# Designing a minibinder against peptidyl-tRNA hydrolase

The target was peptidyl-tRNA hydrolase from Methanolobus.

Target sequence: MKDMWEYKQVIVIPEDVEMSPGKLGVQVAHASITPILKNLNRFDEIKEWFDDGKQQKKVVLKIKNRSKLLNFRDKATDEGYICEVIRDAGRTEVEPGTITALGFFPMKSEDIDKLTKKLSLFS

Starting binder sequence: SEKEKAKAELLKMARAAKGMSDKDAEKQVSEVIKQAGNLKQENEDDPEVQDVLWDIGPQLLALFAAYSNGEISVAELIADIEKVLTN

Predicted starting complex, target first:
């Protein structure tokens, strides 16, 4: 809250996709690691999020539906944010290729807050 | 193959960290990780390179975290990275 320099990773979940707690946990994990593995060339920024006693802070937010999530992704990429849409493989309770999450690359809180301040915590 | 070229380049960089001060060796290892990311992006159309670097990336991150937490020395970090890159 006061620490706008603190690095955090934002993950956004669409509310119109029903997921069991276990499935949701897996999709959040995919949303967390995928943007990191795709952007190892930015390792200095990744270190600011996890190195030297940092806690890999994550914030999970919600958005009304998958259509709004994709519009939000488009806005984010147009503004230069690095993020990845997560699609489920379809082995379980959702259809194959269902969008389940949007994961952002970790960054300073002040930078991601500009984009995400209107979104509510997932709970 | 391009995947073997990628692994060989990373391995050469990791081996260059031997004999450096701890601070310089840590920086060199950070450069290895960054270069793995660059090679993955430069080779988006090569599925063998994608698969290899997708497998290697989490291992490099885990090793660096172990070093950063004080669980292994920088010398052990370099040795373990060499093992990852030669398998």
């Amino acid at each position: 809250m006061k620490d706008m320099w603190e690095y955090k990773q934002v993950i956004v979940i669409p509310e119109d996709v029903e997921m069991s707690p276990g499935k949701l946990g897996v999709q959040v994990a995919h949303a967390s690691i995928t943007p990191i593995l795709k952007n190892l060339n930015r390792f200095d920024e990744i270190k600011e999020w996890f190195d030297d006693g940092k806690q890999q802070k994550k914030v999970v937010l919600k958005i009304k539906n998958r259509s709004k999530l994709l519009n939000f992704r488009d806005k984010a990429t147009d503004e230069g944010y690095i993020c990845e849409v997560i699609r489920d493989a379809g082995r379980t309770e959702v259809e194959p290729g269902t969008i389940t999450a949007l994961g952002f690359f970790p960054m300073k809180s002040e930078d991601i807050d500009k984009l995400t301040k209107k979104l509510s915590l997932f709970s | 193959s391009e995947k073997e070229k990628a692994k060989a380049e990373l391995l050469k960089m990791a081996r260059a960290a031997k004999g450096m001060s701890d601070k310089d060796a840590e920086k060199q290892v950070s450069e290895v990780i960054k270069q793995a990311g660059n090679l993955k992006q430069e080779n988006e159309d090569d599925p063998e390179v994608q698969d290899v670097l997708w497998d290697i990336g989490p291992q490099l991150l885990a090793l660096f975290a172990a070093y950063s937490n004080g669980e292994i020395s920088v010398a052990e970090l370099i040795a373990d990275i060499e093992k990852v890159l030669t398998n």

All structures and binding outcomes here were predicted rather than measured, and may be mistaken.

## Round 1

Gln41His, Leu61Ile and Phe64Arg together made the binder far less likely to bind, by the model, and were dropped. In the starting design, Gln41 on helix 2 hydrogen-bonded to the target's Asn41 and Lys38 backbone. On helix 3, Leu61 rested against target Leu40 and Phe43, while Phe64 lay against Phe43, Lys47 and Phe50. The variant could not be placed reliably on the target. A charged arginine may have suited this largely nonpolar patch poorly, but the three changes could not be judged separately.

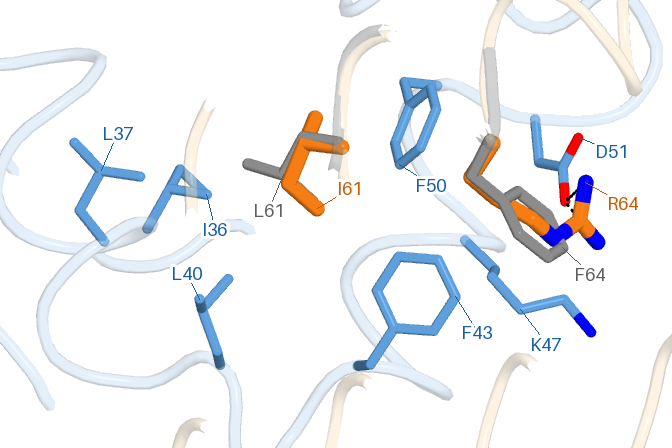
Phe64Arg and Leu61Ile near target Leu40, Phe43, Lys47 and Phe50, with old side chains in gray, new ones in orange and target residues in blue. These views use one predicted model apiece and draw its polar contacts as dashes; the text goes by what most predictions agree on, which may be fewer bonds.

## Round 2

With Lys40Tyr, the model judged binding more likely. The binder's Lys40, on helix 2, had only grazed target Leu37, whereas the tyrosine settled against target Lys38. Binder Gln41 also gained a hydrogen bond to target Asn39, and binder Trp54 reached target Thr34. The ring probably offered a good surface for the long side chain of Lys38, and removing a nearby positive charge may have helped. This became the working design.

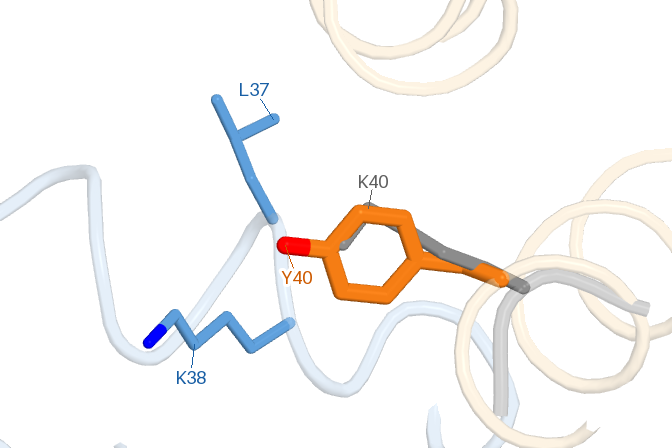
Lys40Tyr beside target Leu37 and Lys38.

## Round 3

Asn69Gly left the binder about as likely to bind, by the model. The asparagine on helix 3 had no lasting contact with the target, and the glycine merely brushed target Asp52, so there was apparently little to lose or gain. The working design kept Asn69.

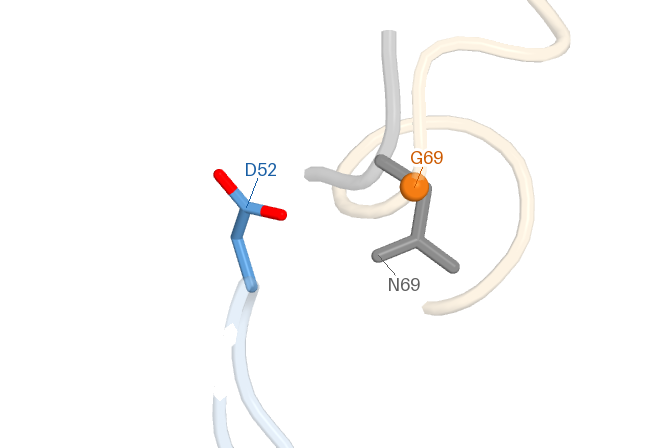
Asn69Gly near target Asp52.

## Round 4

Ser30Met made no real difference to the modelled likelihood of binding. On helix 2, Ser30 touched target Phe43 and hydrogen-bonded to target Lys47. Methionine gave up the bond but lay against both residues. Either the new packing made up for the bond, or the bond had been worth little. Ser30 stayed.

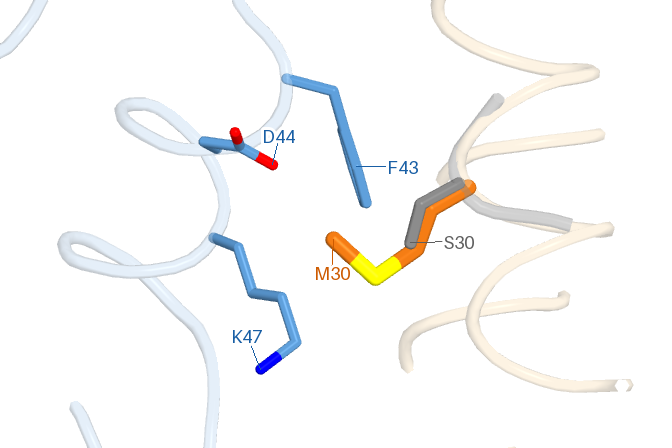
Ser30Met with target Phe43, Asp44 and Lys47.

## Round 5

Ser30Gln, Gln41Glu and Ser68Asp gave a variant that the model found much less likely to bind. Gln30 leaned on target Phe43 and Lys47 without serine's hydrogen bond. Glu41 still bonded to target Asn41 but lost Asn39 and the Lys38 backbone, perhaps because glutamate cannot donate hydrogen bonds as glutamine does. On helix 3, Ser68 had hydrogen-bonded to target Asp51. Asp68 instead set a negative charge beside that residue and formed a salt bridge with target Lys54. This round could not assign the loss to any one change, and none was kept.

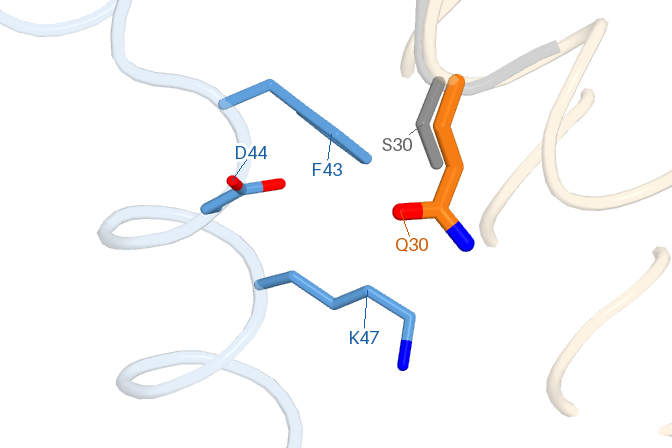
Ser30Gln with target Phe43, Asp44 and Lys47.

## Round 6

After Ile33Tyr, Tyr40Glu and Gln41Thr, binding was far less likely, by the model. These helix 2 positions had supplied Ile33's packing against target Leu40 and Phe43, Tyr40's contact with target Lys38, and Gln41's hydrogen bonds. No dependable arrangement of the complex emerged. Tyrosine may have been too bulky at 33, or threonine too short at 41, but neither idea was tested alone. The working design stood.

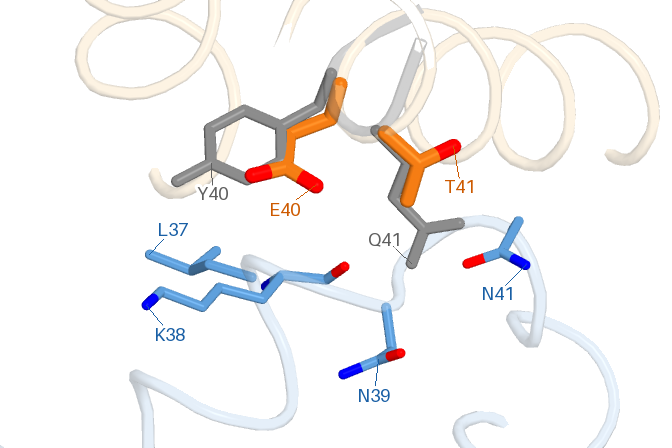
Tyr40Glu and Gln41Thr, laid onto the earlier design's pose, near target Leu37, Lys38, Asn39 and Asn41.

## Round 7

The model rated the combination of Ser30Ala, Tyr40Glu and Ser68Glu much less likely to bind. Ala30 still touched target Phe43 but could not hydrogen-bond to Lys47. Glu40 hardly reached target Lys38, despite their opposite charges. Glu68 lay along target Lys47 and formed a salt bridge with it, but sat near the like charge of Asp51, serine's former partner. Losing the ring at 40 plausibly contributed, although round 2 suggested no loss this large from that position alone. All three changes were discarded.

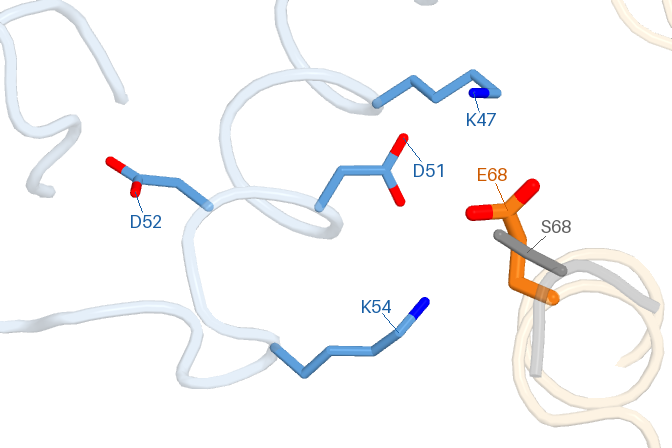
Ser68Glu among target Lys47, Asp51, Asp52 and Lys54.

## Round 8

Ile33Met, Gln41Glu and Ser68His left the binder far less likely to bind, by the model. Met33 kept target Phe43 but lost Leu40, and Glu41 retained only a faint touch on target Asn41. His68 nestled against target Phe50 and Asp51, hydrogen-bonding to Asp51 and the Phe50 backbone. Elsewhere, binder Leu61 shifted from target Phe43 toward Ile36 and Leu37, and binder Ser30 lost its bond to Lys47. The histidine's new contacts apparently could not offset the disruption. Gln41Glu was shared with round 5, which made it a suspect without proving the case. Nothing was carried forward.

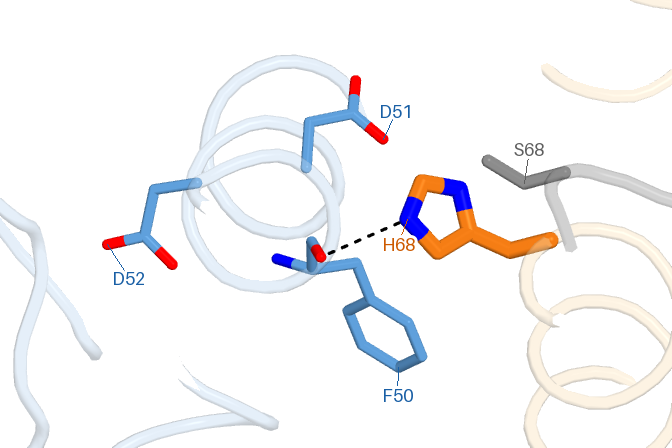
Ser68His with target Phe50, Asp51 and Asp52.

## Round 9

Ser30Tyr made binding less likely in the model, so serine was retained. The tyrosine pressed against target Phe43 and Lys47 and lacked serine's hydrogen bond. Methionine had done the same without penalty, so the contacts did not explain the decline. A large, rigid ring may have fitted less easily than a flexible chain.

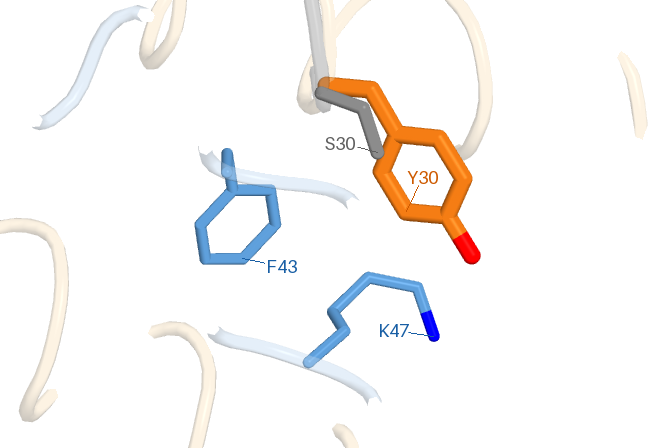
Ser30Tyr against target Phe43 and Lys47.

## Round 10

With Ser68Asp alone, the modelled chance of binding was essentially unchanged. Aspartate again traded the hydrogen bond to target Asp51 for a like-charge encounter and a salt bridge with target Lys54. Binder Ser30 also lost its bond to target Lys47. These effects may have balanced out. The result suggested that the large drop in round 5 involved Ser30Gln, Gln41Glu or both. The working design kept Ser68.

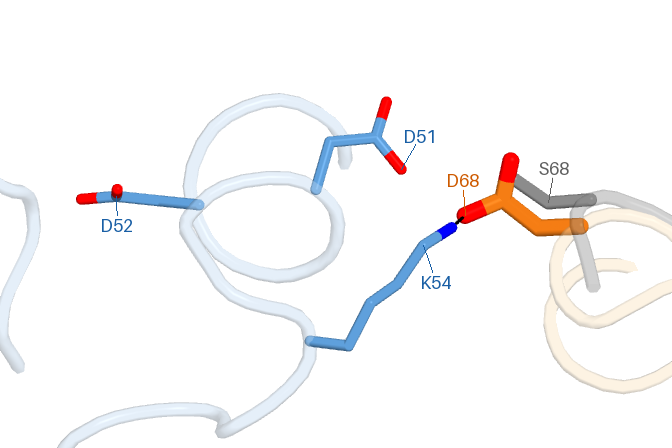
Ser68Asp with target Asp51, Asp52 and Lys54.

## Round 11

Met13Lys, Pro58Leu and Phe64Trp produced a binder more likely to bind, by the model. Position 13, on helix 1, had no sustained target contact before or after. On helix 3, Pro58 had touched target Leu37, and leucine extended that contact to target Ile33. In the working design, Phe64 lay against target Phe43 and Lys47. Tryptophan kept both, covered Phe50 and hydrogen-bonded to Asp51, as its ring NH allows. Binder Leu61 also reached target Phe50 and binder Asn69 met target Asp52, while Ser68 lost its bond to Asp51.

Fuller coverage of the nonpolar surface was a plausible cause, and replacing proline may have steadied the helix, but no change could take the credit alone. All three entered the working design.

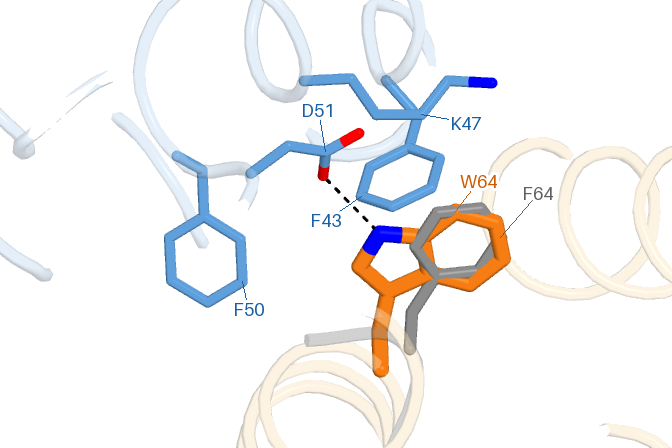
Phe64Trp with target Phe43, Lys47, Phe50 and Asp51.

## Round 12

By the model, Lys34Phe, Tyr40Phe and Ala65Asn made binding much less likely. The binder's Lys34, on helix 2, had lain against target Asn41 and Phe43 and formed a salt bridge with Asp44. Tyr40 had rested on target Lys38, and Ala65, on helix 3, on target Phe50. The variant's position on the target was too uncertain to read new contacts. Removing the salt bridge or putting a polar amide against Phe50 could each have hurt. The changes were set aside.

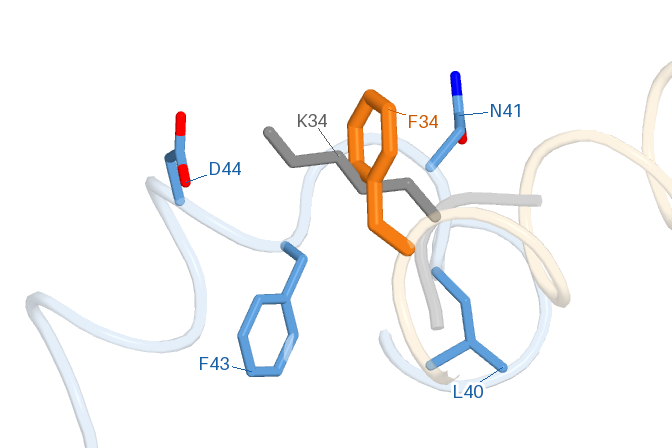
Lys34Phe near target Leu40, Asn41, Phe43 and Asp44.

## Round 13

Leu39Phe left the binder neither more nor less likely to bind, by the model. Neither side chain at this helix 2 position made persistent contact with the target, which probably explained the indifference. The working design kept Leu39.

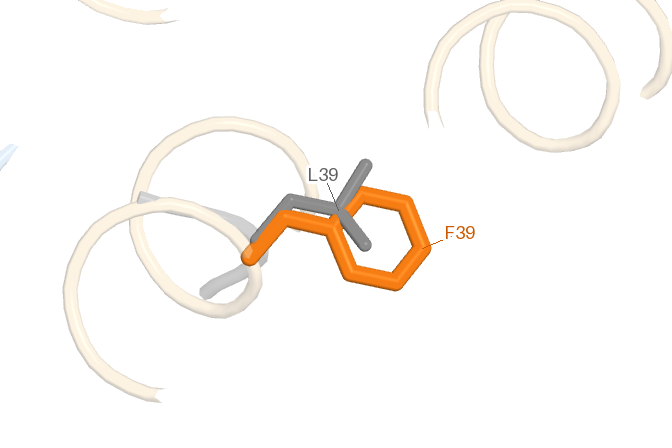
Leu39Phe, with no target residue close enough to be drawn.

## Round 14

The Trp54Glu variant was about as likely to bind as the working design, by the model. On helix 3, Trp54 had spread across target Thr34, Leu37 and Lys38, whereas glutamate only skimmed the last two. The contacts did not explain why so much packing could go at no evident cost, though attraction to Lys38 might have compensated. Trp54 remained.

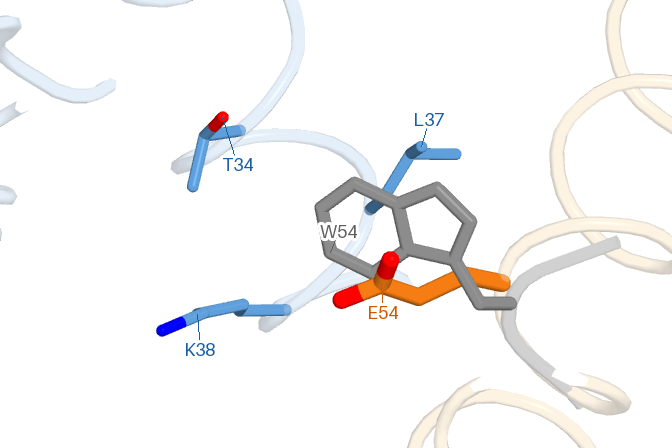
Trp54Glu with target Thr34, Leu37 and Lys38.

## Round 15

Asn38Asp lowered the modelled likelihood of binding and was not adopted. Both side chains at this helix 2 position made only glancing contact with target Asn41, so the local contacts offered no explanation. Farther off, binder Lys34 lost its packing with target Phe43, and binder Asn69 left target Asp52. Binder Ser68 exchanged a hydrogen bond to the Asp52 backbone for one to target Lys54. The added charge may have shifted how the binder sat.

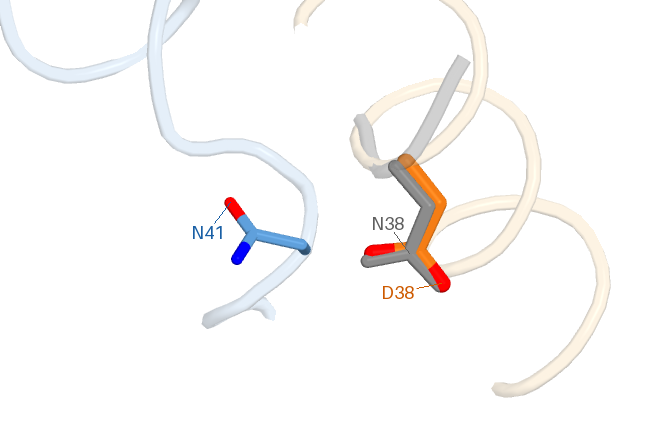
Asn38Asp beside target Asn41.

## Round 16

Lys34Tyr, Gly37Ser and Ser68Asn together were far less likely to bind, by the model, and the variant had no trustworthy placement. Tyrosine could not reproduce Lys34's salt bridge with target Asp44. Gly37, on helix 2, had sat just within reach of target Leu40 and Asn41, where even serine might have caused crowding. Ser68 had bonded to the target's Asp52 backbone. As in round 12, a large loss accompanied an aromatic residue at 34, but other changes confounded it. The working design was unchanged.

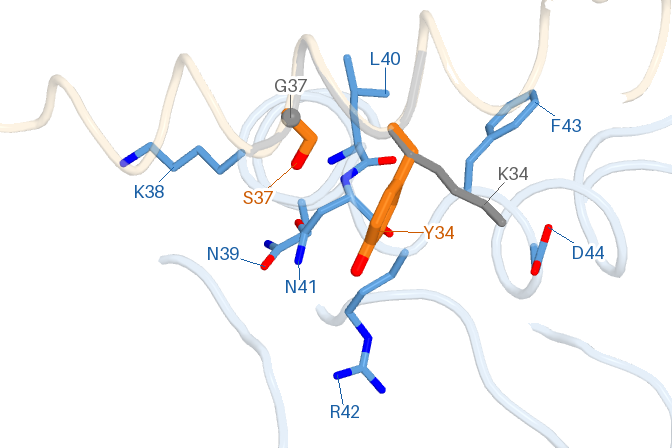
Lys34Tyr and Gly37Ser, laid onto the earlier design's pose, near target Leu40, Asn41, Phe43 and Asp44.

## The final design

The best design came from round 11 and carried Met13Lys, Lys40Tyr, Pro58Leu and Phe64Trp. By the model, it was far more likely to bind than the starting design, and its interface was predicted with confidence.

Final binder sequence: SEKEKAKAELLKKARAAKGMSDKDAEKQVSEVIKQAGNLYQENEDDPEVQDVLWDIGLQLLALWAAYSNGEISVAELIADIEKVLTN

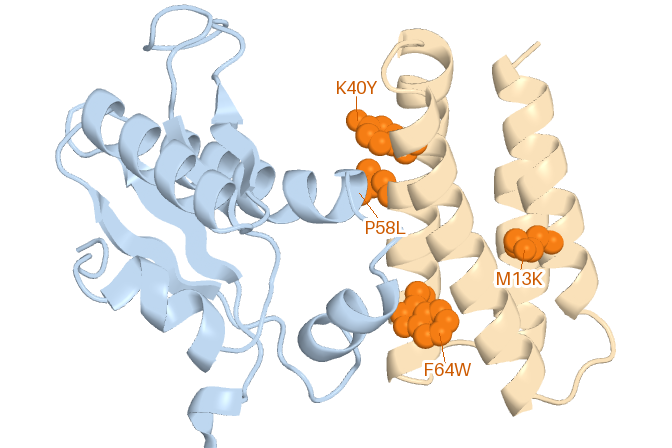
The final complex, with the target in pale blue, the binder in pale orange and side chains that differ from the start as orange spheres.

## What the predictions favored

The predictions favored nonpolar side chains from helices 2 and 3 over the target's Ile33, Leu37, Leu40, Phe43 and Phe50. The binder supplied these through Ile33, Leu58, Leu61, Ala65 and Trp64, whose large ring came with a hydrogen bond to target Asp51. Tyrosine at 40, against target Lys38, was the only improvement traced to a single change.

Around that patch, the favored designs kept Lys34 paired with target Asp44, and Gln41 bonded to target Asn39, Asn41 and the Lys38 backbone. Every variant replacing either was predicted to be far worse, though always alongside other changes. The binder's edges were more forgiving: Met30, Phe39, Glu54, Asp68 and Gly69 were each tolerated without predicted gain.

The clearest things to avoid were tyrosine at binder position 30 and aspartate at 38. With less certainty, the predictions also argued against arginine at 64, glutamate at 40 or 41, aromatic residues at 34 and replacing the binder's Ile33.